Variants of a nanobody against an ACT domain-containing protein

The target was an ACT domain-containing protein from Bacillota: MLVKQLSVFMENRPGRLYKLTHALGKEGIDFVTLSIADTKDFGIVRFIARDNERAFEILKNEGFTVGITELIGVEVADKPNALAEVVALMEQENINIEYLYSFVLTNHNTAKILMRVNDTERAVKILEQKGIKLLSEKIL

The starting nanobody, numbered sequentially along its chain, was: QLQLVESGGGLVQAGGSLRLSCTASGSNGTAGWFRQGPGKEREFVAYINRYAFEIYYADSVKGRFTISRDNAKNTLYLQMNSLKSEDTAVYYCAAIDAHLLKVSVWGKGTRVTVSS

This is the structural model for those sequences.
Amino acid sequence: MLVKQLSVFMENRPGRLYKLTHALGKEGIDFVTLSIADTKDFGIVRFIARDNERAFEILKNEGFTVGITELIGVEVADKPNALAEVVALMEQENINIEYLYSFVLTNHNTAKILMRVNDTERAVKILEQKGIKLLSEKIL
Amino acid sequence: QLQLVESGGGLVQAGGSLRLSCTASGSNGTAGWFRQGPGKEREFVAYINRYAFEIYYADSVKGRFTISRDNAKNTLYLQMNSLKSEDTAVYYCAAIDAHLLKVSVWGKGTRVTVSS
């Protein structure tokens, strides 16, 4: 079960992040979580919105370069070693984690981890075999 | 250590086409093309993830250049159409850390000259 992430490619120009957040905010789109990777030349804003389908259409209509990437979402106990165990499991199985990011909902005592890996089907099977809870977009 | 070798550069007239290749010594993930024109700083051209689901272009080449890859051959391509004199540069392929977007390995470069 996979989580759909929106990715917005942005050349490094003043005000691009403001334009992104303003375009979504004026339409009432709420962010679940986001992560920004940035260089001197360009950046990628990676996020999940409460209404991903509407967010995608809004951004396309505003002329943003927007894509959809499927991530593995896992829920772990909010404890120091929980993330490390997931990372170690992927390493032991020779699955490369391309990137990950996490967030905690205020009304839960668990952490949500979103990750992009190089072998998604195998990673999902391994996580399920180890009893690790997988997220869906509905649970987010 | 991963090594990247570009080929396919050369002299071409404006309006023409050229296809660059980059052969990697092993499997790699996210990759891209950058270029450095005479007396200019190196700039981003195109980005592709391992599975070609995320493909991005600099505004200056969008619609004219196409990045692609053949993972079975560990080869990255840049098809350049409708070339302009402003496209004259040394073109570098790069392995990119998808998390930080930092280039982890640079190719040696291949020269493209677009004549008027």

All structures and binding outcomes here were computed, and none was measured.

In round 1, Y47M was predicted to bind far more weakly than the starting design. Binder Y47 had rested against target F42 and I44, whereas the variant could not be placed reliably. Methionine is hydrophobic too, so this patch may need the broad, rigid face of a ring. The starting nanobody remained the working design.

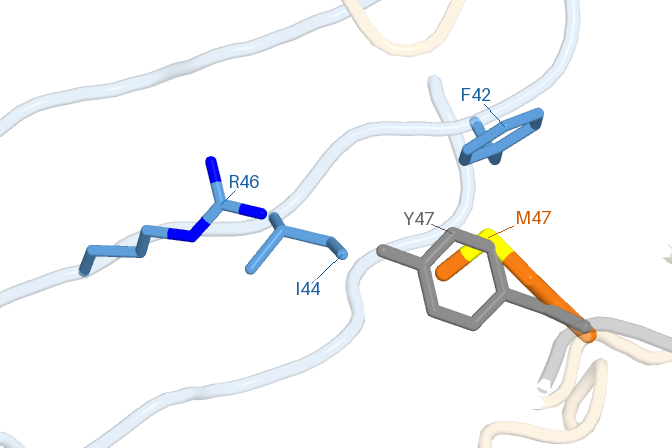
Y47M is shown beside target F42, I44 and R46, with the old side chain in gray, the new one in orange and target residues in blue. Each close-up shows one of several predicted models, with close polar atoms joined by dashes; the text goes by what most predictions agree on, which may be fewer bonds.

Under A98L, in round 2, modelled binding was much worse. The backbone of binder A98 had formed a hydrogen bond with target R46, and leucine left no dependable pose. Because leucine retains the same backbone groups, a poorly fitting side chain was the likelier cause.

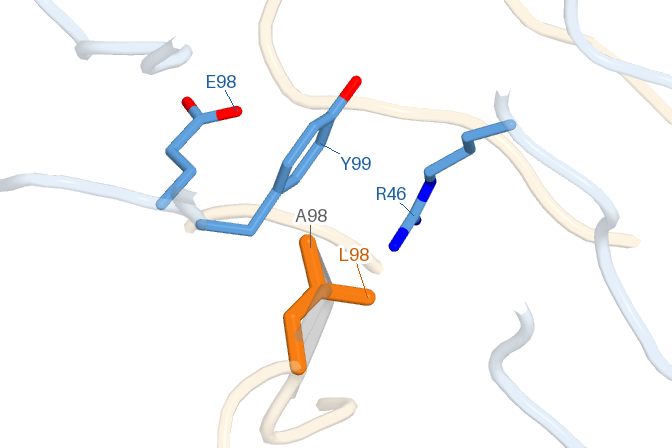
A98L is overlaid on the earlier pose near target R46, E98 and Y99.

Introduced in round 3, E54K was a large setback for predicted binding. Binder E54 had hydrogen-bonded to target T69, while the lysine variant had no well-defined position. Lysine reverses the charge and cannot accept hydrogen bonds as a carboxylate does, and either difference may have mattered.

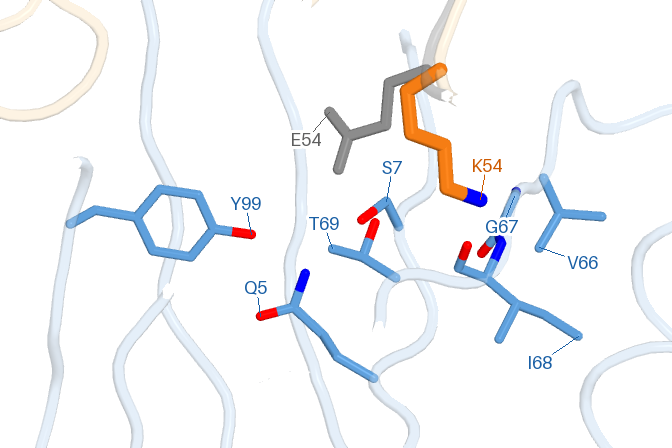
E54K is overlaid on the earlier pose near target S7, G67, I68 and T69.

With L101D+S104I, in round 4, the nanobody ranked below the working design in expected binding. Binder L101 had nestled among target A37, F42, G43 and I44, while binder S104 had no consistent partner. The variant's placement was uncertain. Burying a charge in that nonpolar patch was a plausible penalty, although the two changes were not separated.

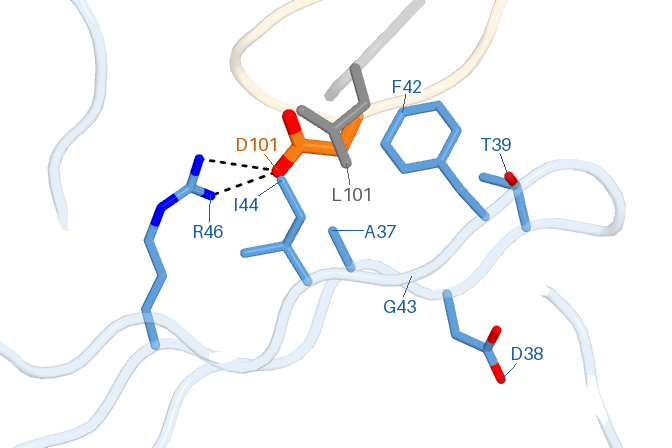
L101D is shown among target A37, F42, G43 and I44.

The R50M+L101R variant of round 5 was expected to bind much more weakly than the working design. Binder R50 had only grazed target E98, whereas binder L101 had filled the nonpolar patch, and the variant yielded no credible complex. A charge at position 101 again looked unsuitable, but R50M may have shared the blame.

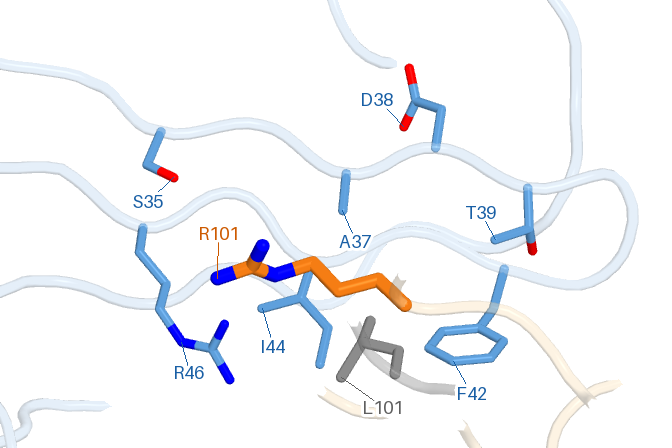
L101R is shown among target A37, D38, F42, I44 and R46.

Under T30D+H99A, in round 6, predicted binding was better. Binder T30 had lacked a steady partner, but D30 formed a salt bridge with target R116. Binder H99 had leaned on target Y99, while the smaller A99 only brushed target A37, R46, E98 and Y99. Elsewhere, binder Y47 met target F9, binder R50 met target E98, and binder N49 hydrogen-bonded to target T69. Binder F44 and Y56 lost contact with target F9 and I44, respectively, and binder Y51 lost its hydrogen bond to the backbone of target N118. The new charge pair, the reduced bulk or both could have helped. Both changes entered the working design.

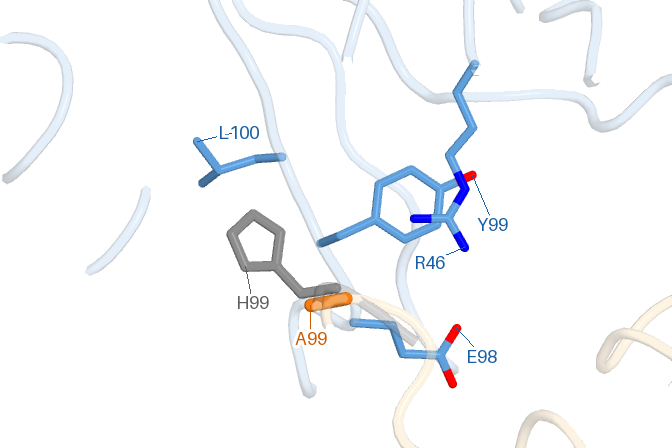
H99A is shown beside target R46, E98 and Y99.

Introduced in round 7, E54D+Y56Q was a severe setback for computed binding. Binder E54 had hydrogen-bonded to target S7 and T69, and binder Y56 had lain against target F9, F42 and T65. No reliable pose remained. Shortening the acid and removing the ring could each have loosened the hold on these target strands.

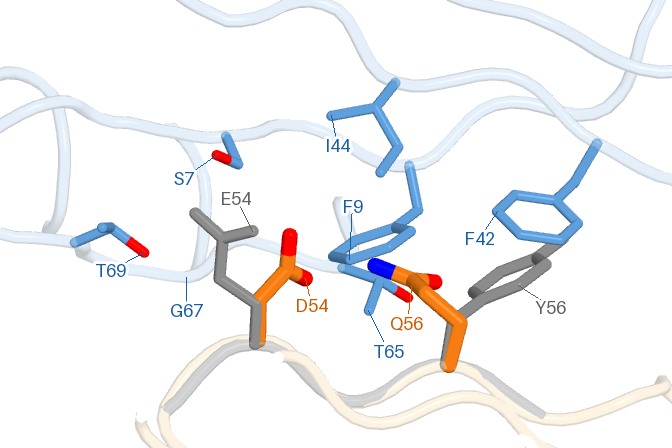
E54D+Y56Q is overlaid on the earlier pose near target S7, F9, F42, T65 and T69.

With A98G, in round 8, the nanobody fell far below the working design in predicted binding. Besides its backbone bond to target R46, binder A98 had by then come to rest on target Y99. The glycine variant could not be positioned with confidence, perhaps because losing the methyl group removed that contact and made the loop more flexible.

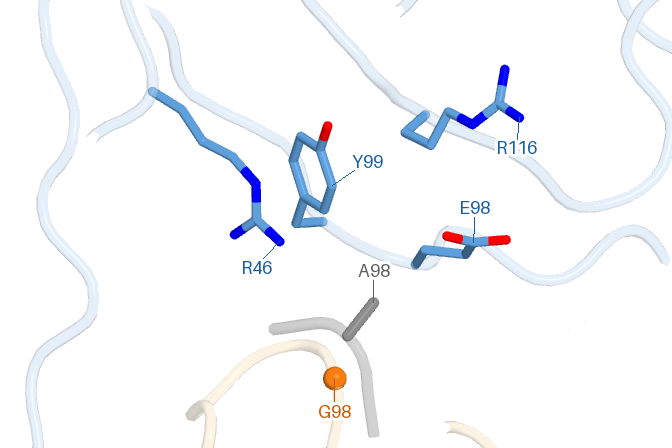
A98G is shown beside target R46, E98, Y99 and R116.

The L100N variant of round 9 was predicted to bind more strongly than the working design. Binder L100 had only skimmed target D38 and T39, and N100 touched these and target A37 just as lightly. Neighboring binder L101 traded a contact with target T39 for one with target G43. A polar residue may suit this edge of the interface, but the contacts did not clearly explain the gain. L100N was carried forward.

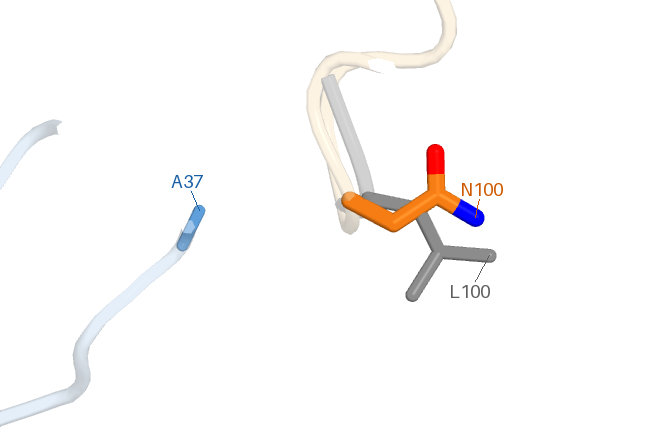
L100N is shown beside target A37.

Under A98Q, in round 10, expected binding was far worse. Alanine had engaged target R46 and Y99, whereas glutamine gave no trustworthy arrangement. A longer polar side chain apparently fitted no better than leucine had.

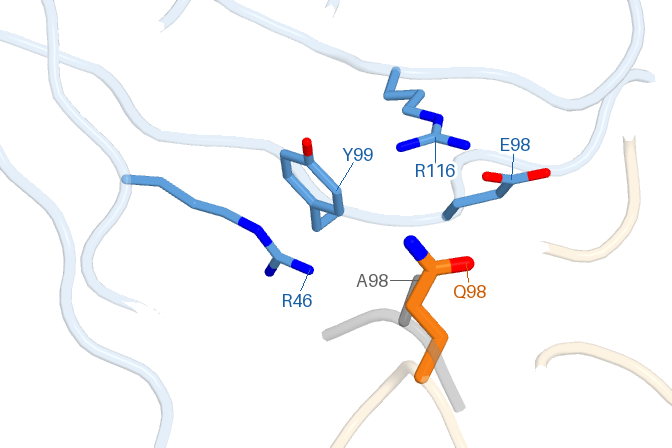
A98Q is shown beside target R46, E98, Y99 and R116.

Introduced alone in round 11, E54D was a setback for modelled binding. Binder D54 kept the glutamate's hydrogen bonds to target S7 and T69, added one to the backbone of target I68, and touched target F9 and G67. These contacts did not account for the decline, though the shorter side chain may have reached its partners with less favorable geometry.

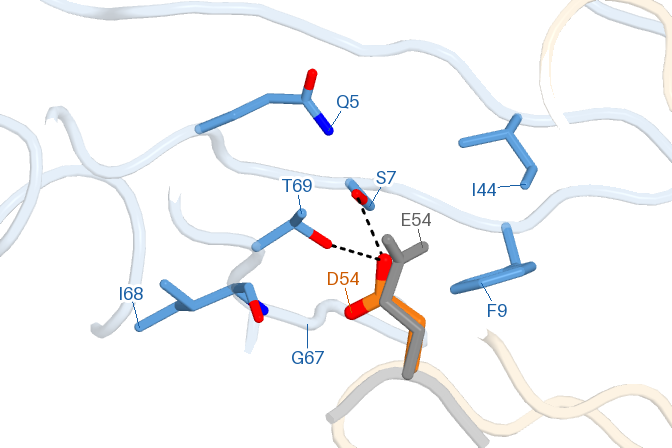
E54D is shown among target S7, F9, G67, I68 and T69.

With F53T, in round 12, the nanobody ranked above the working design in predicted binding. The ring of binder F53 had scarcely reached target I68, whereas T53 hydrogen-bonded to target T69. Farther along, binder D59 regained a backbone hydrogen bond to target E11 and a salt bridge with target R13, both present in the starting design. Exchanging an underused hydrophobic group for a hydroxyl with a partner probably helped, and F53T was retained.

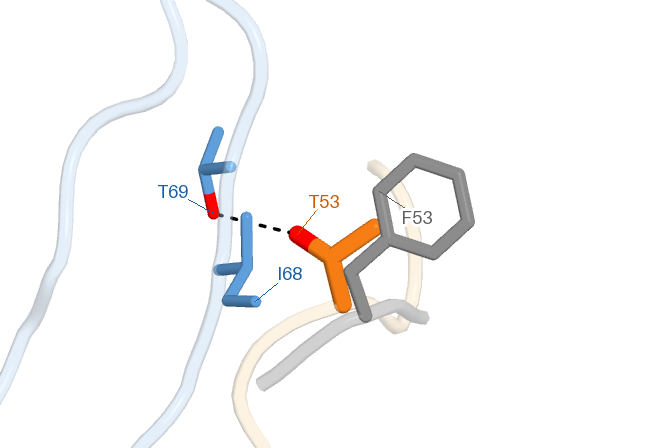
F53T is shown beside target I68 and T69.

The E54D+L101G variant of round 13 was computed to bind far more weakly than the working design. The nanobody shifted on the target. Binder position 54 left target S7 and T69 for a salt bridge with target R116, close to the like charge of target E98. Binder G101 only grazed the patch that leucine had filled, and binder D30 lost its salt bridge. Since E54D alone had been less damaging before F53T, losing the leucine probably added to the harm.

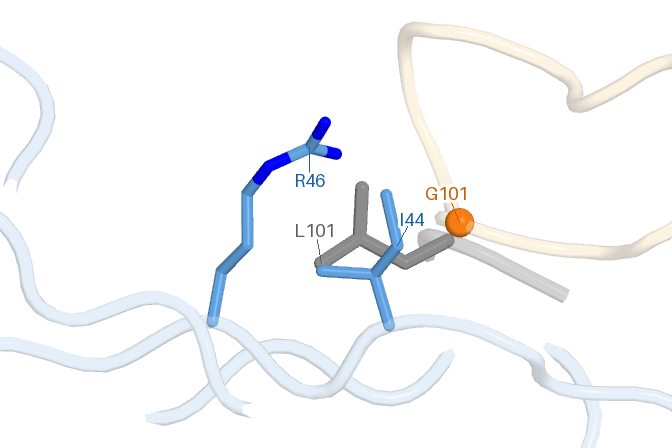
L101G is shown near target I44 and R46, with the previous binder overlaid on the new pose.

Under Y56L, in round 14, predicted binding was worse. Binder Y56 had hydrogen-bonded to target S7 and pressed against target F9, I44 and T65, while leucine reached only target F9 and F42. Binder D59 also lost its bonds to target E11 and R13. A nonpolar side chain seemed to replace only part of what the ring and hydroxyl supplied.

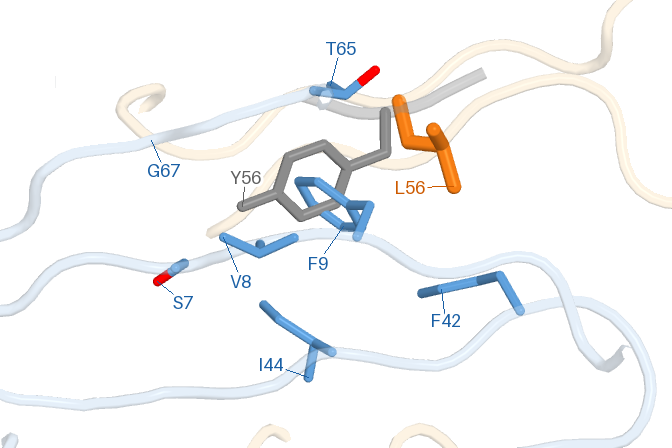
Y56L is shown among target S7, F9, F42, I44 and T65.

Introduced in round 15, A98E was a setback for expected binding. The new glutamate preserved the backbone bond to target R46 but lay against target E98 and R116 instead of target Y99. Repulsion from target E98 may have compounded a poor fit, perhaps partly offset by the positive charge of target R116.

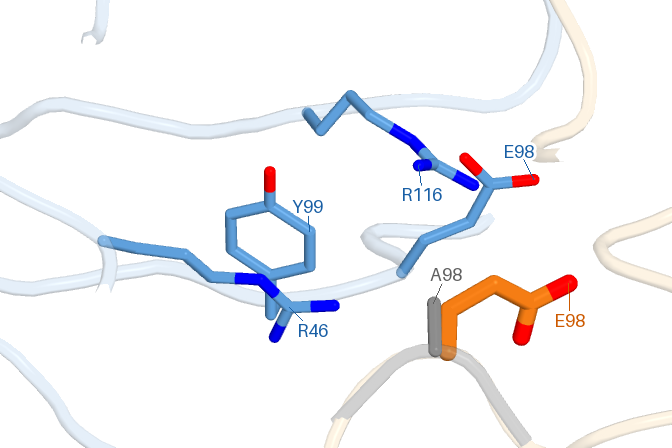
A98E is shown beside target R46, E98, Y99 and R116.

With A98Y, in round 16, the nanobody ranked far below the working design in modelled binding. Where alanine had fitted against target R46 and Y99, tyrosine produced no convincing pose, presumably because its ring was too large for the site.

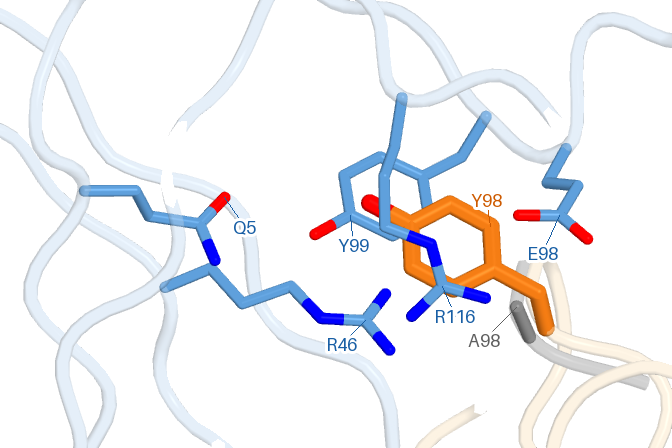
A98Y is overlaid on the earlier pose near target Q5, R46, E98, Y99 and R116.

The best design of the series carried T30D+F53T+H99A+L100N, had a confidently modelled interface and was predicted to bind far better than the start: QLQLVESGGGLVQAGGSLRLSCTASGSNGDAGWFRQGPGKEREFVAYINRYATEIYYADSVKGRFTISRDNAKNTLYLQMNSLKSEDTAVYYCAAIDAANLKVSVWGKGTRVTVSS

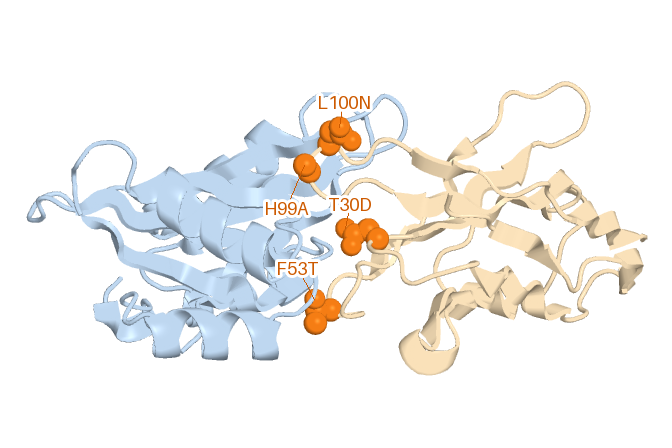
The whole final complex is shown with the target in pale blue, the binder in pale orange and the side chains that differ from the start as orange spheres.

Overall, the predictions favored a binder that covered the nonpolar surface around target F9, F42 and I44 with aromatic F44, Y47 and Y56 and with a leucine at 101. Beside this core they favored hydrogen-bonding side chains, with binder N49, T53 and E54 converging on target T69 and binder E54 and Y56 reaching target S7. Salt bridges from binder D30, R50 and D59 to target R116, E98 and R13, respectively, completed the interface, although none was tested in isolation. Binder position 98 called for alanine, which outranked both glycine and every larger residue tried. Asparagine was preferred to leucine at binder position 100, and alanine at 99 was favored in combination with D30. The changes to avoid in the binder, by these predictions, were removing the rings at 47 or 56, shortening the acid or reversing its charge at 54 and, judging only from paired changes, placing a charged residue or glycine at 101.